A Helical Minibinder Against a Yeast Acyl-CoA N-Acyltransferase

The target was an acyl-CoA N-acyltransferase from the yeast family Phaffomycetaceae, and the binder was a helical protein of 68 residues.

Target sequence: MSSIELDDITVNNQHVLKVINTNVLPTVYPEEFYKGSLNGFSKFAYYGEVPVGAIKAKLIVPQHHKVPTSVYIESLAVLEPYRHKGIGKKLVEYAIEQAKTSYVHELTLHVWVKQPEVKQWYERLGFEEKEVIPGYYSQQKLDQPDAILMSLKV

Starting binder sequence: MSILKYLQVMAGNNKYRIGGKLAKDVTEEEAIAEIKRFLKARGRDAPERVEAAVNMVRLLVKNRPLLQ

Computed backbone of the complex, before any changes:
């Protein structure tokens, strides 16, 4: 009986994040997105010794602030055969614990407007819709590039 | 060598050889056969582990051009 374990994304395995995201997510992220994945907020979820999901997240320090105000979830993906097993929830719970450890009380993310099932999934975790952002995914070349900003207070 | 590192080699490392071929040049079927051999040799070939590793090999080989 294998448990799901989280472990770091490093320079030696960061391209696996790109593979997972490319095969799960509707957007195409630029190369600089992946070069920034070398921090402790980003994790793979391993089934046995094989990565089957990943979260990439970062602290947000707004202009003119000296401390972080939120955690932003940049991407969250679980390979299709491993969905509905609580892996996505475990990855989000990791980000929540990192927010608490960093003394920030909000997590935010964007969801593509054409994926209401993803929005509903985050709502079941306690996230609330805050606003629609026109053109958010324009650089990722989605046909309808608007996003929904979602927020969770912790 | 860890399983994850070996999977990354199968994705297209141009310096590592598998059976006389550069890893980047092995076919998907050859890569699958090789990861199964690797797992069996290490006693890590329970069916669920093999299935996960094979699925990842397929994804890595499929995405080889995008990640090189």

The site on the target comprised a helical face bearing H15, V16, K18, V19, T22 and N23, strand residues including Y46, Y47, V50 and P51, and loop residues such as N12, N13, E49, L79 and Y82. The starting binder met it mainly with its first and third helices, while its R44 and R49 formed salt bridges to target E49.

Every structure described here, and every gain, loss or neutral effect, was computed rather than measured. Each mutant was made from the best design so far, called the incumbent, and compared with it. All swaps were in the binder.

In the mutant with K to Y at position 62, predicted recognition of the target was far poorer than in the incumbent. K62, on the third helix, had only grazed target N23, yet with tyrosine there the binder could not be placed reliably. So marginal a contact did not explain the loss, though the swap did trade a flexible, charged chain for a bulky ring.

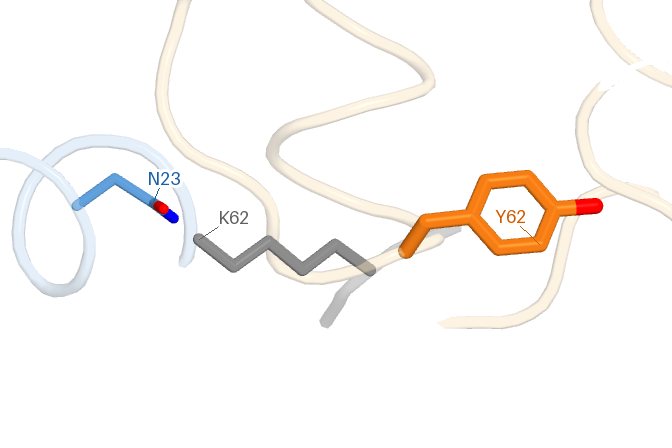
K to Y at position 62 near target N23, with the mutant laid onto the earlier pose, the old side chain in gray, the new one in orange and target residues in blue. Only one of the repeated predictions is pictured each time, with dashes for its possible hydrogen bonds; only those that persist from model to model count as bonds in the text.

When I replaced L at position 59, binding was predicted to weaken. L59, also on the third helix, had rested against target V19, N23 and L79, whereas the mutant had no dependable binding arrangement. Isoleucine is as large and as hydrophobic as leucine but branches closer to the backbone, which suggested that shape mattered here.

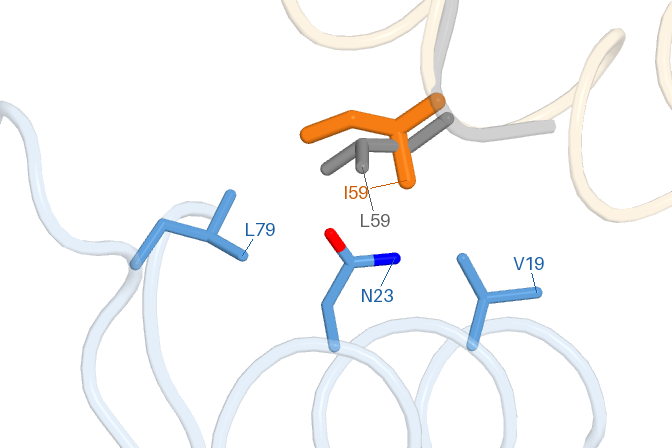
L to I at position 59, with target V19, N23 and L79.

The model suggested that Q to G at position 8, together with A to V at position 53, left affinity lower than before. Q8, on the first helix, had hydrogen-bonded to the backbone of target N12 and lain against target N13, H15 and V16; glycine merely brushed H15. V53 made fuller contact with target V50 than alanine had, but the binder lost its R49 salt bridge and its hydrogen bond from N55 to target Y82. Glycine removes surface and tends to destabilize helices, although the two swaps could not be judged separately.

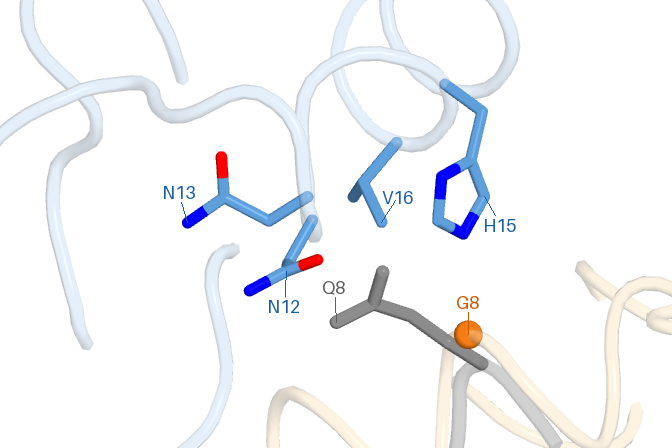
Q to G at position 8, with target N12, N13, H15 and V16.

Following L to A at position 60, the modelled complex was much less stable. L60 had leaned on target V19 from the third helix, and the alanine mutant settled into no trustworthy orientation. A methyl group was probably too short to cover the valine, and it may also have supported the binder's own fold less well.

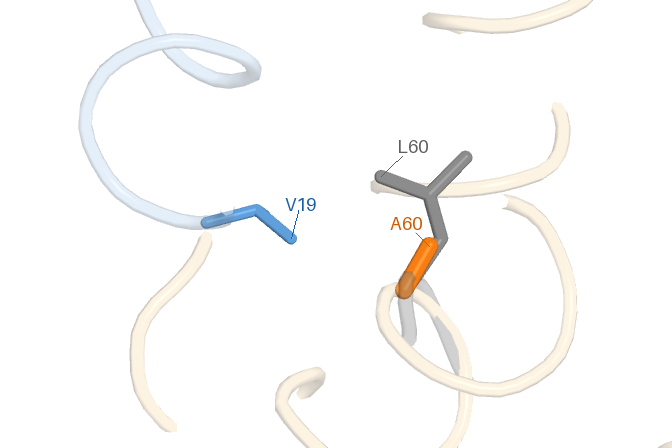
L to A at position 60, with target V19.

In the mutant with E to H at position 48 and L to T at position 67, computed recognition fell below that of the incumbent. Histidine, like glutamate, only skimmed target Y47. L67 had contacted target V19, but the smaller, more polar threonine made no lasting contact. Binder N63 also left V19, and the N55 hydrogen bond disappeared. Uncovering V19 was a plausible cause, though neither swap was tested alone.

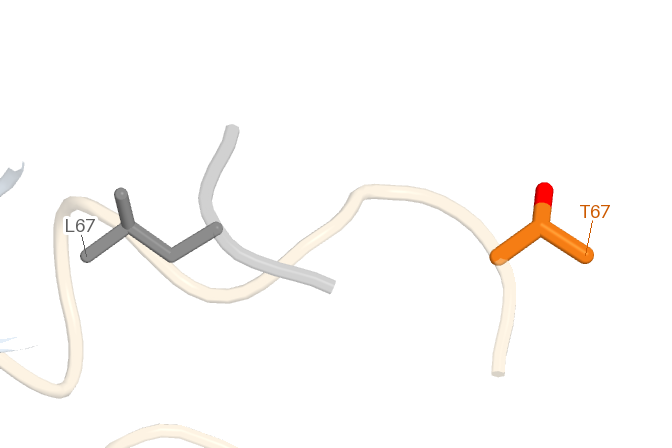
L to T at position 67, with the old binder laid onto the new pose and no target residue close enough to be drawn.

With L to K at position 59, the hold on the target was expected to weaken sharply. Leucine's contacts with target V19, N23 and L79 gave way to an uncertain placement of the whole binder. Lysine would have brought a charge between hydrophobic side chains, where shedding its water was likely to be costly.

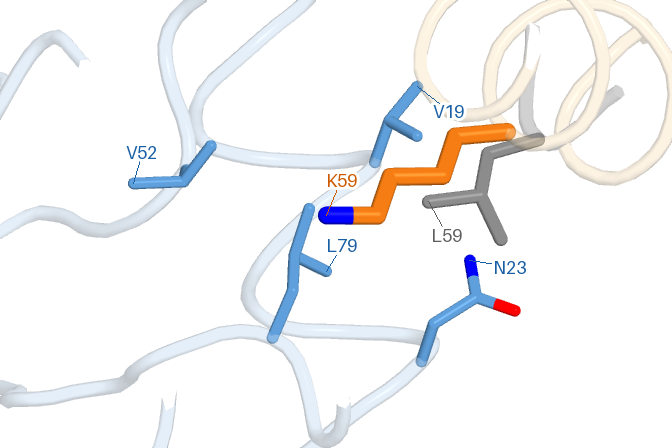
L to K at position 59, with the mutant laid onto the earlier pose and target V19, N23, V52 and L79 drawn.

Combining E to I at position 48 with M to V at position 56 left modelled affinity far lower than before. E48 had scarcely reached target Y47, while M56 had lain across target V50 and P51. No reliable complex emerged for the mutant. The short, branched valine may have failed to span that nonpolar surface, but isoleucine could have shared the blame.

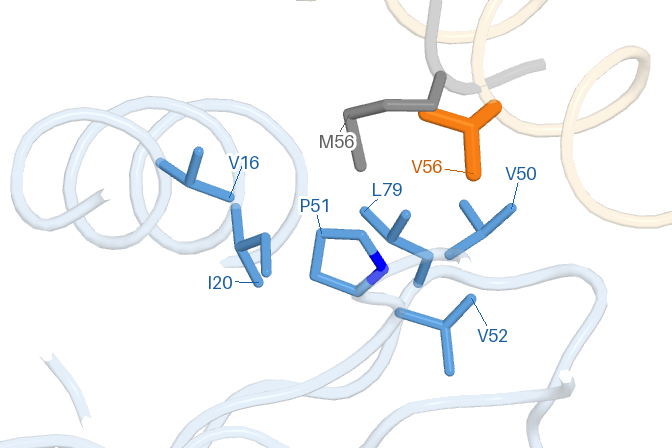
M to V at position 56, with target V16, I20, V50, P51, V52 and L79.

Following Q to M at position 8, the complex was predicted to be more stable. Methionine gave up glutamine's hydrogen bond to the backbone of target N12 but stayed against target H15 and V16. The hydrogen bond was evidently dispensable, and a flexible nonpolar chain seemed a better partner for the valine. This mutant became the incumbent.

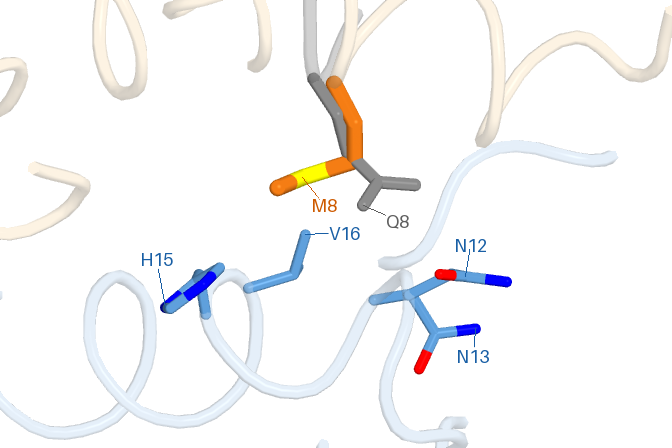
Q to M at position 8, with target N12, N13, H15 and V16.

In the mutant with L to F at position 66, predicted recognition was poorer than in the incumbent. Near the end of the third helix, L66 had touched both target K18 and T22, whereas phenylalanine retained only K18. The flat ring apparently followed this helical surface less closely than leucine had.

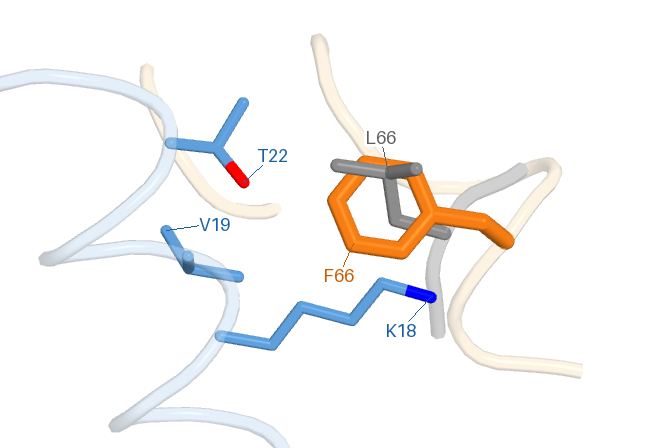
L to F at position 66, with target K18, V19 and T22.

When I to L at position 3 was applied, binding was expected to persist essentially unchanged. Both side chains, near the start of the first helix, rested on target E49, and a new contact between binder A52 and target Y47 brought no clear benefit. This position seemed indifferent to where the chain branched. The incumbent kept its isoleucine.

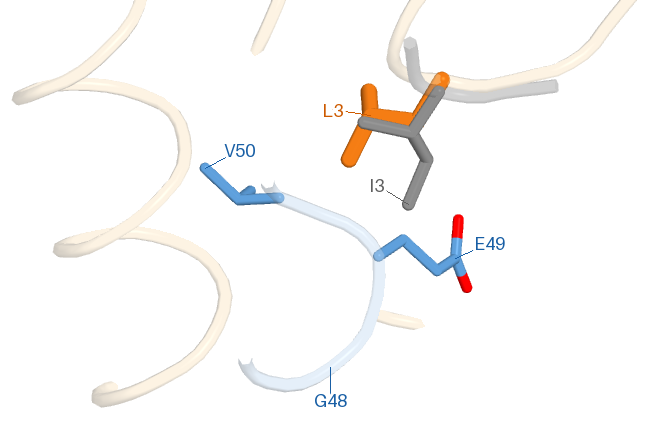
I to L at position 3, with target G48, E49 and V50.

The model suggested that K to E at position 5 left affinity higher than before. Neither residue touched the target consistently, so direct contacts offered no explanation. The charge reversal may have acted at a distance, or through the binder itself, since acidic residues tend to stabilize the beginning of a helix. E5 joined M8 in the new incumbent.

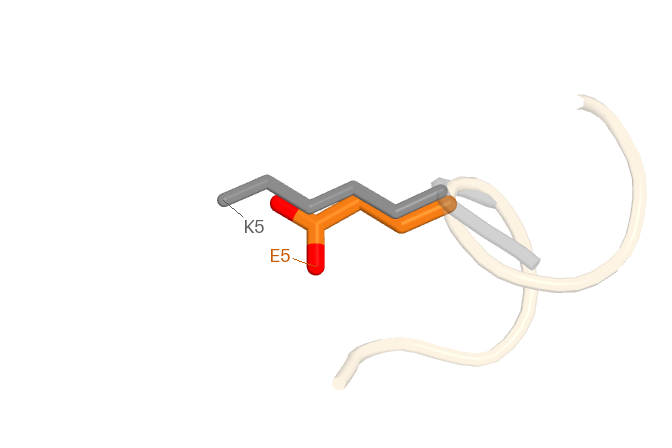
K to E at position 5, with no target residue close enough to be drawn.

Following L to F at position 59, the computed complex was much less stable. Phenylalanine reached the same target residues as leucine, V19, N23 and L79, but the rest of the interface shifted. Binder L4 gained target F44 and binder E5 bonded to target N12. Meanwhile binder M8 left target N13, binder A52 left target V50, and binder R49 lost a hydrogen bond to the backbone of target G48. The larger ring may have fitted only by displacing the binder.

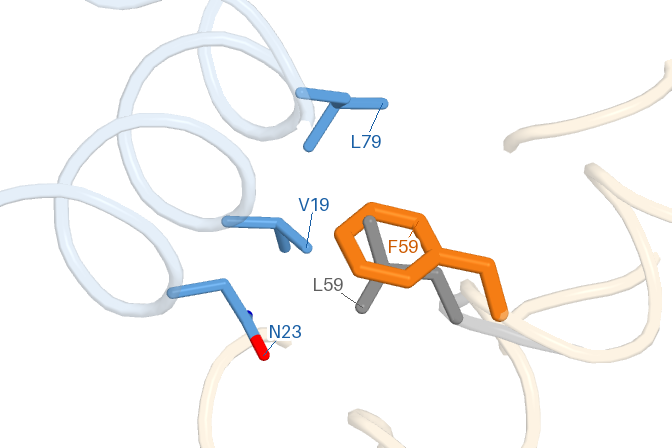
L to F at position 59, with target V19, N23 and L79.

In the mutant with N to S at position 13 and E to D at position 48, predicted recognition improved over the incumbent. Binder position 13, in a loop, had no persistent target contact before or after. E48 by then hydrogen-bonded to target S2 and lay against target Y47. Aspartate kept both interactions and added hydrogen bonds to Y47 and the backbone of S2. The shorter chain perhaps positioned its carboxylate better, although the serine might also have contributed. Both swaps were carried forward.

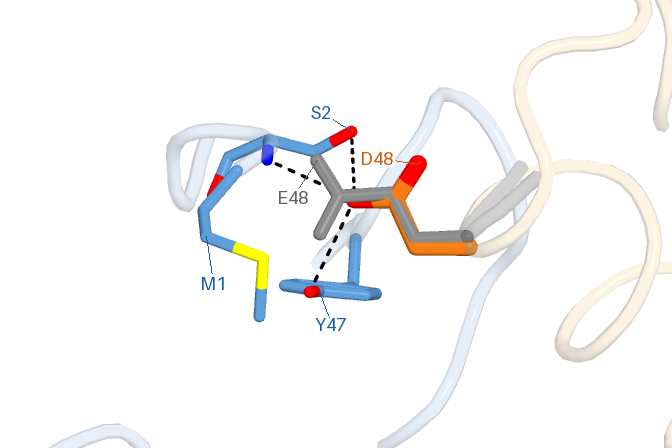
E to D at position 48, with target M1, S2 and Y47.

When L to D at position 59 was applied, binding was predicted to weaken greatly. The binder could no longer be positioned with any assurance. Short and charged, aspartate was a poor substitute for leucine against target V19, N23 and L79. Taken with isoleucine, lysine and phenylalanine, it implied that this spot selected for both hydrophobicity and shape.

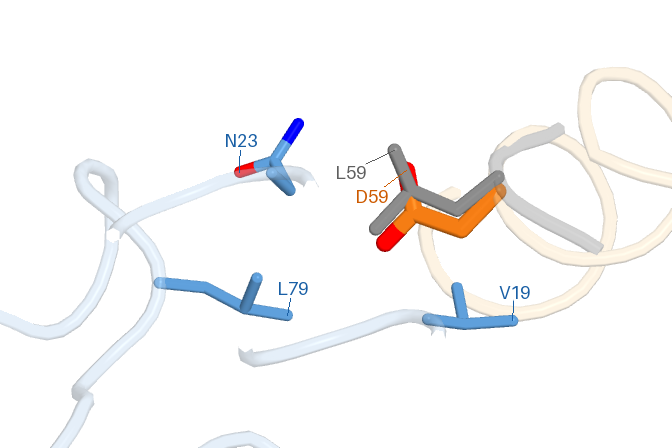
L to D at position 59, with the mutant laid onto the earlier pose and target V19, N23 and L79 drawn.

The swap of L to K at position 4 left estimated affinity lower than before. L4, on the first helix, had nestled against target N13, Y46 and P51. Lysine kept Y46, touched target E49 and formed a salt bridge with target D7, but it lost N13 and P51. Binder L67 gained contacts with target H15 and V19, while binder D48, N55 and L66 each lost hydrogen bonding. The new ion pair apparently did not repay the loss of a snug nonpolar fit.

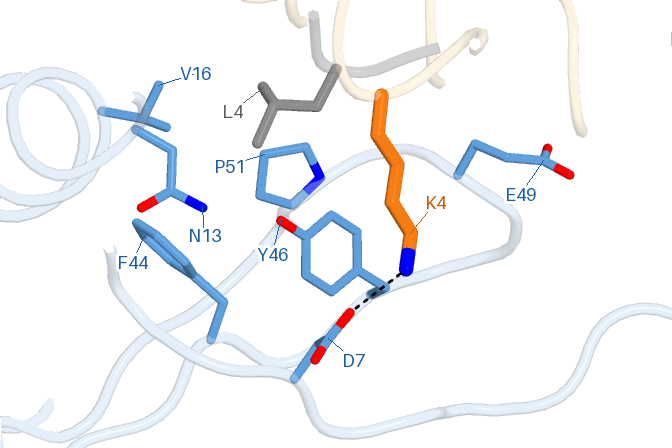
L to K at position 4, with target D7, N13, V16, F44, Y46, E49 and P51.

Following L to F at position 4, the modelled complex was far less stable. Phenylalanine kept leucine's partners and also reached target V16 and F44. Elsewhere, binder M8 and L67 gained target H15 and binder A52 gained target Y82, but M8 lost target N13, binder R49 lost target G48, and binder L66 lost its backbone hydrogen bond to H15. The wider contact may have reflected crowding. As with lysine, departing from leucine's shape seemed to unsettle the interface.

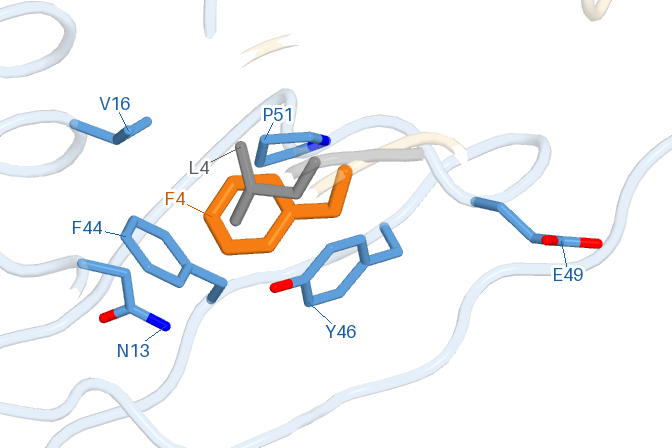
L to F at position 4, with target N13, V16, F44, Y46, E49 and P51.

In the mutant with A to V at position 11, computed recognition was better than in the incumbent. Neither side chain, on the first helix, made sustained contact with the target, and the only other change was that binder L7 left target V50. The contacts did not account for the gain, though tighter packing within the binder was one possibility. The valine was retained.

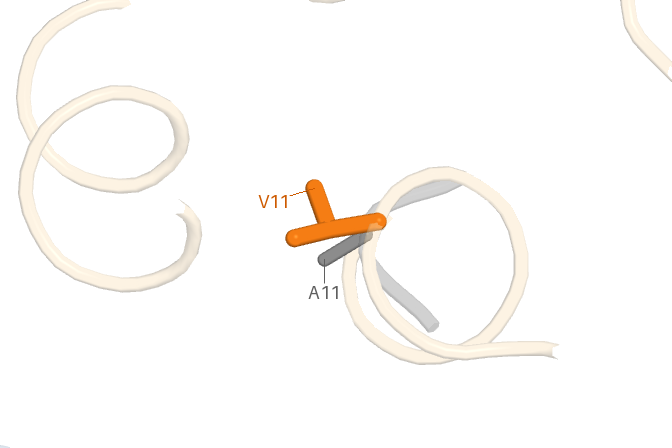
A to V at position 11, with no target residue close enough to be drawn.

That mutant was the best design overall. It carried E5, M8, V11, S13 and D48, had a confidently modelled interface, and was predicted to bind far better than the starting design.

Final binder sequence: MSILEYLMVMVGSNKYRIGGKLAKDVTEEEAIAEIKRFLKARGRDAPDRVEAAVNMVRLLVKNRPLLQ

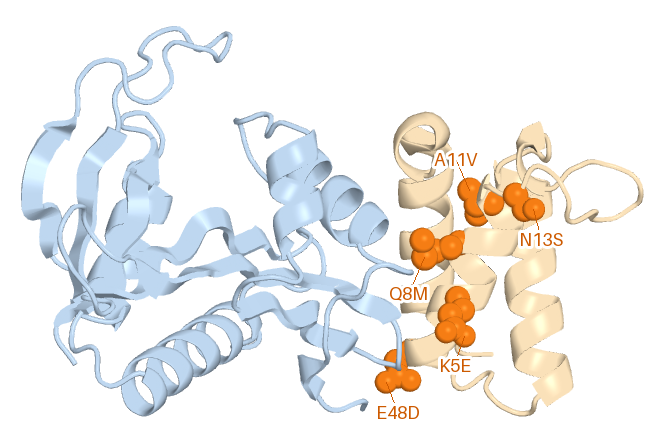
The whole final complex, with the target in pale blue, the binder in pale orange and the side chains that differ from the start as orange spheres.

The predictions favored a binder that covered the target's nonpolar surface with closely fitted, flexible or medium-sized side chains. Leucine was preferred at binder position 59 against target V19, N23 and L79, at 60 against V19, at 4 against Y46 and P51, and at 66 against K18 and T22. Methionine suited position 8 beside target V16. The evidence for keeping M56 over target V50 and P51, and L67 near the binder's end, came only from paired swaps.

Polar contacts completed the favored interface: binder R44 and R49 with target E49, binder N55 with target Y82, and binder D48 with target S2 and Y47, the last introduced together with S13. Away from direct contact, E5 and V11 were favored for uncertain reasons. The predictions argued against aromatic rings at binder positions 4, 59, 62 and 66, against charged residues in place of L4 or L59, against isoleucine at 59, and against shortening L60. An added salt bridge or a wider contact was no guarantee of better predicted binding.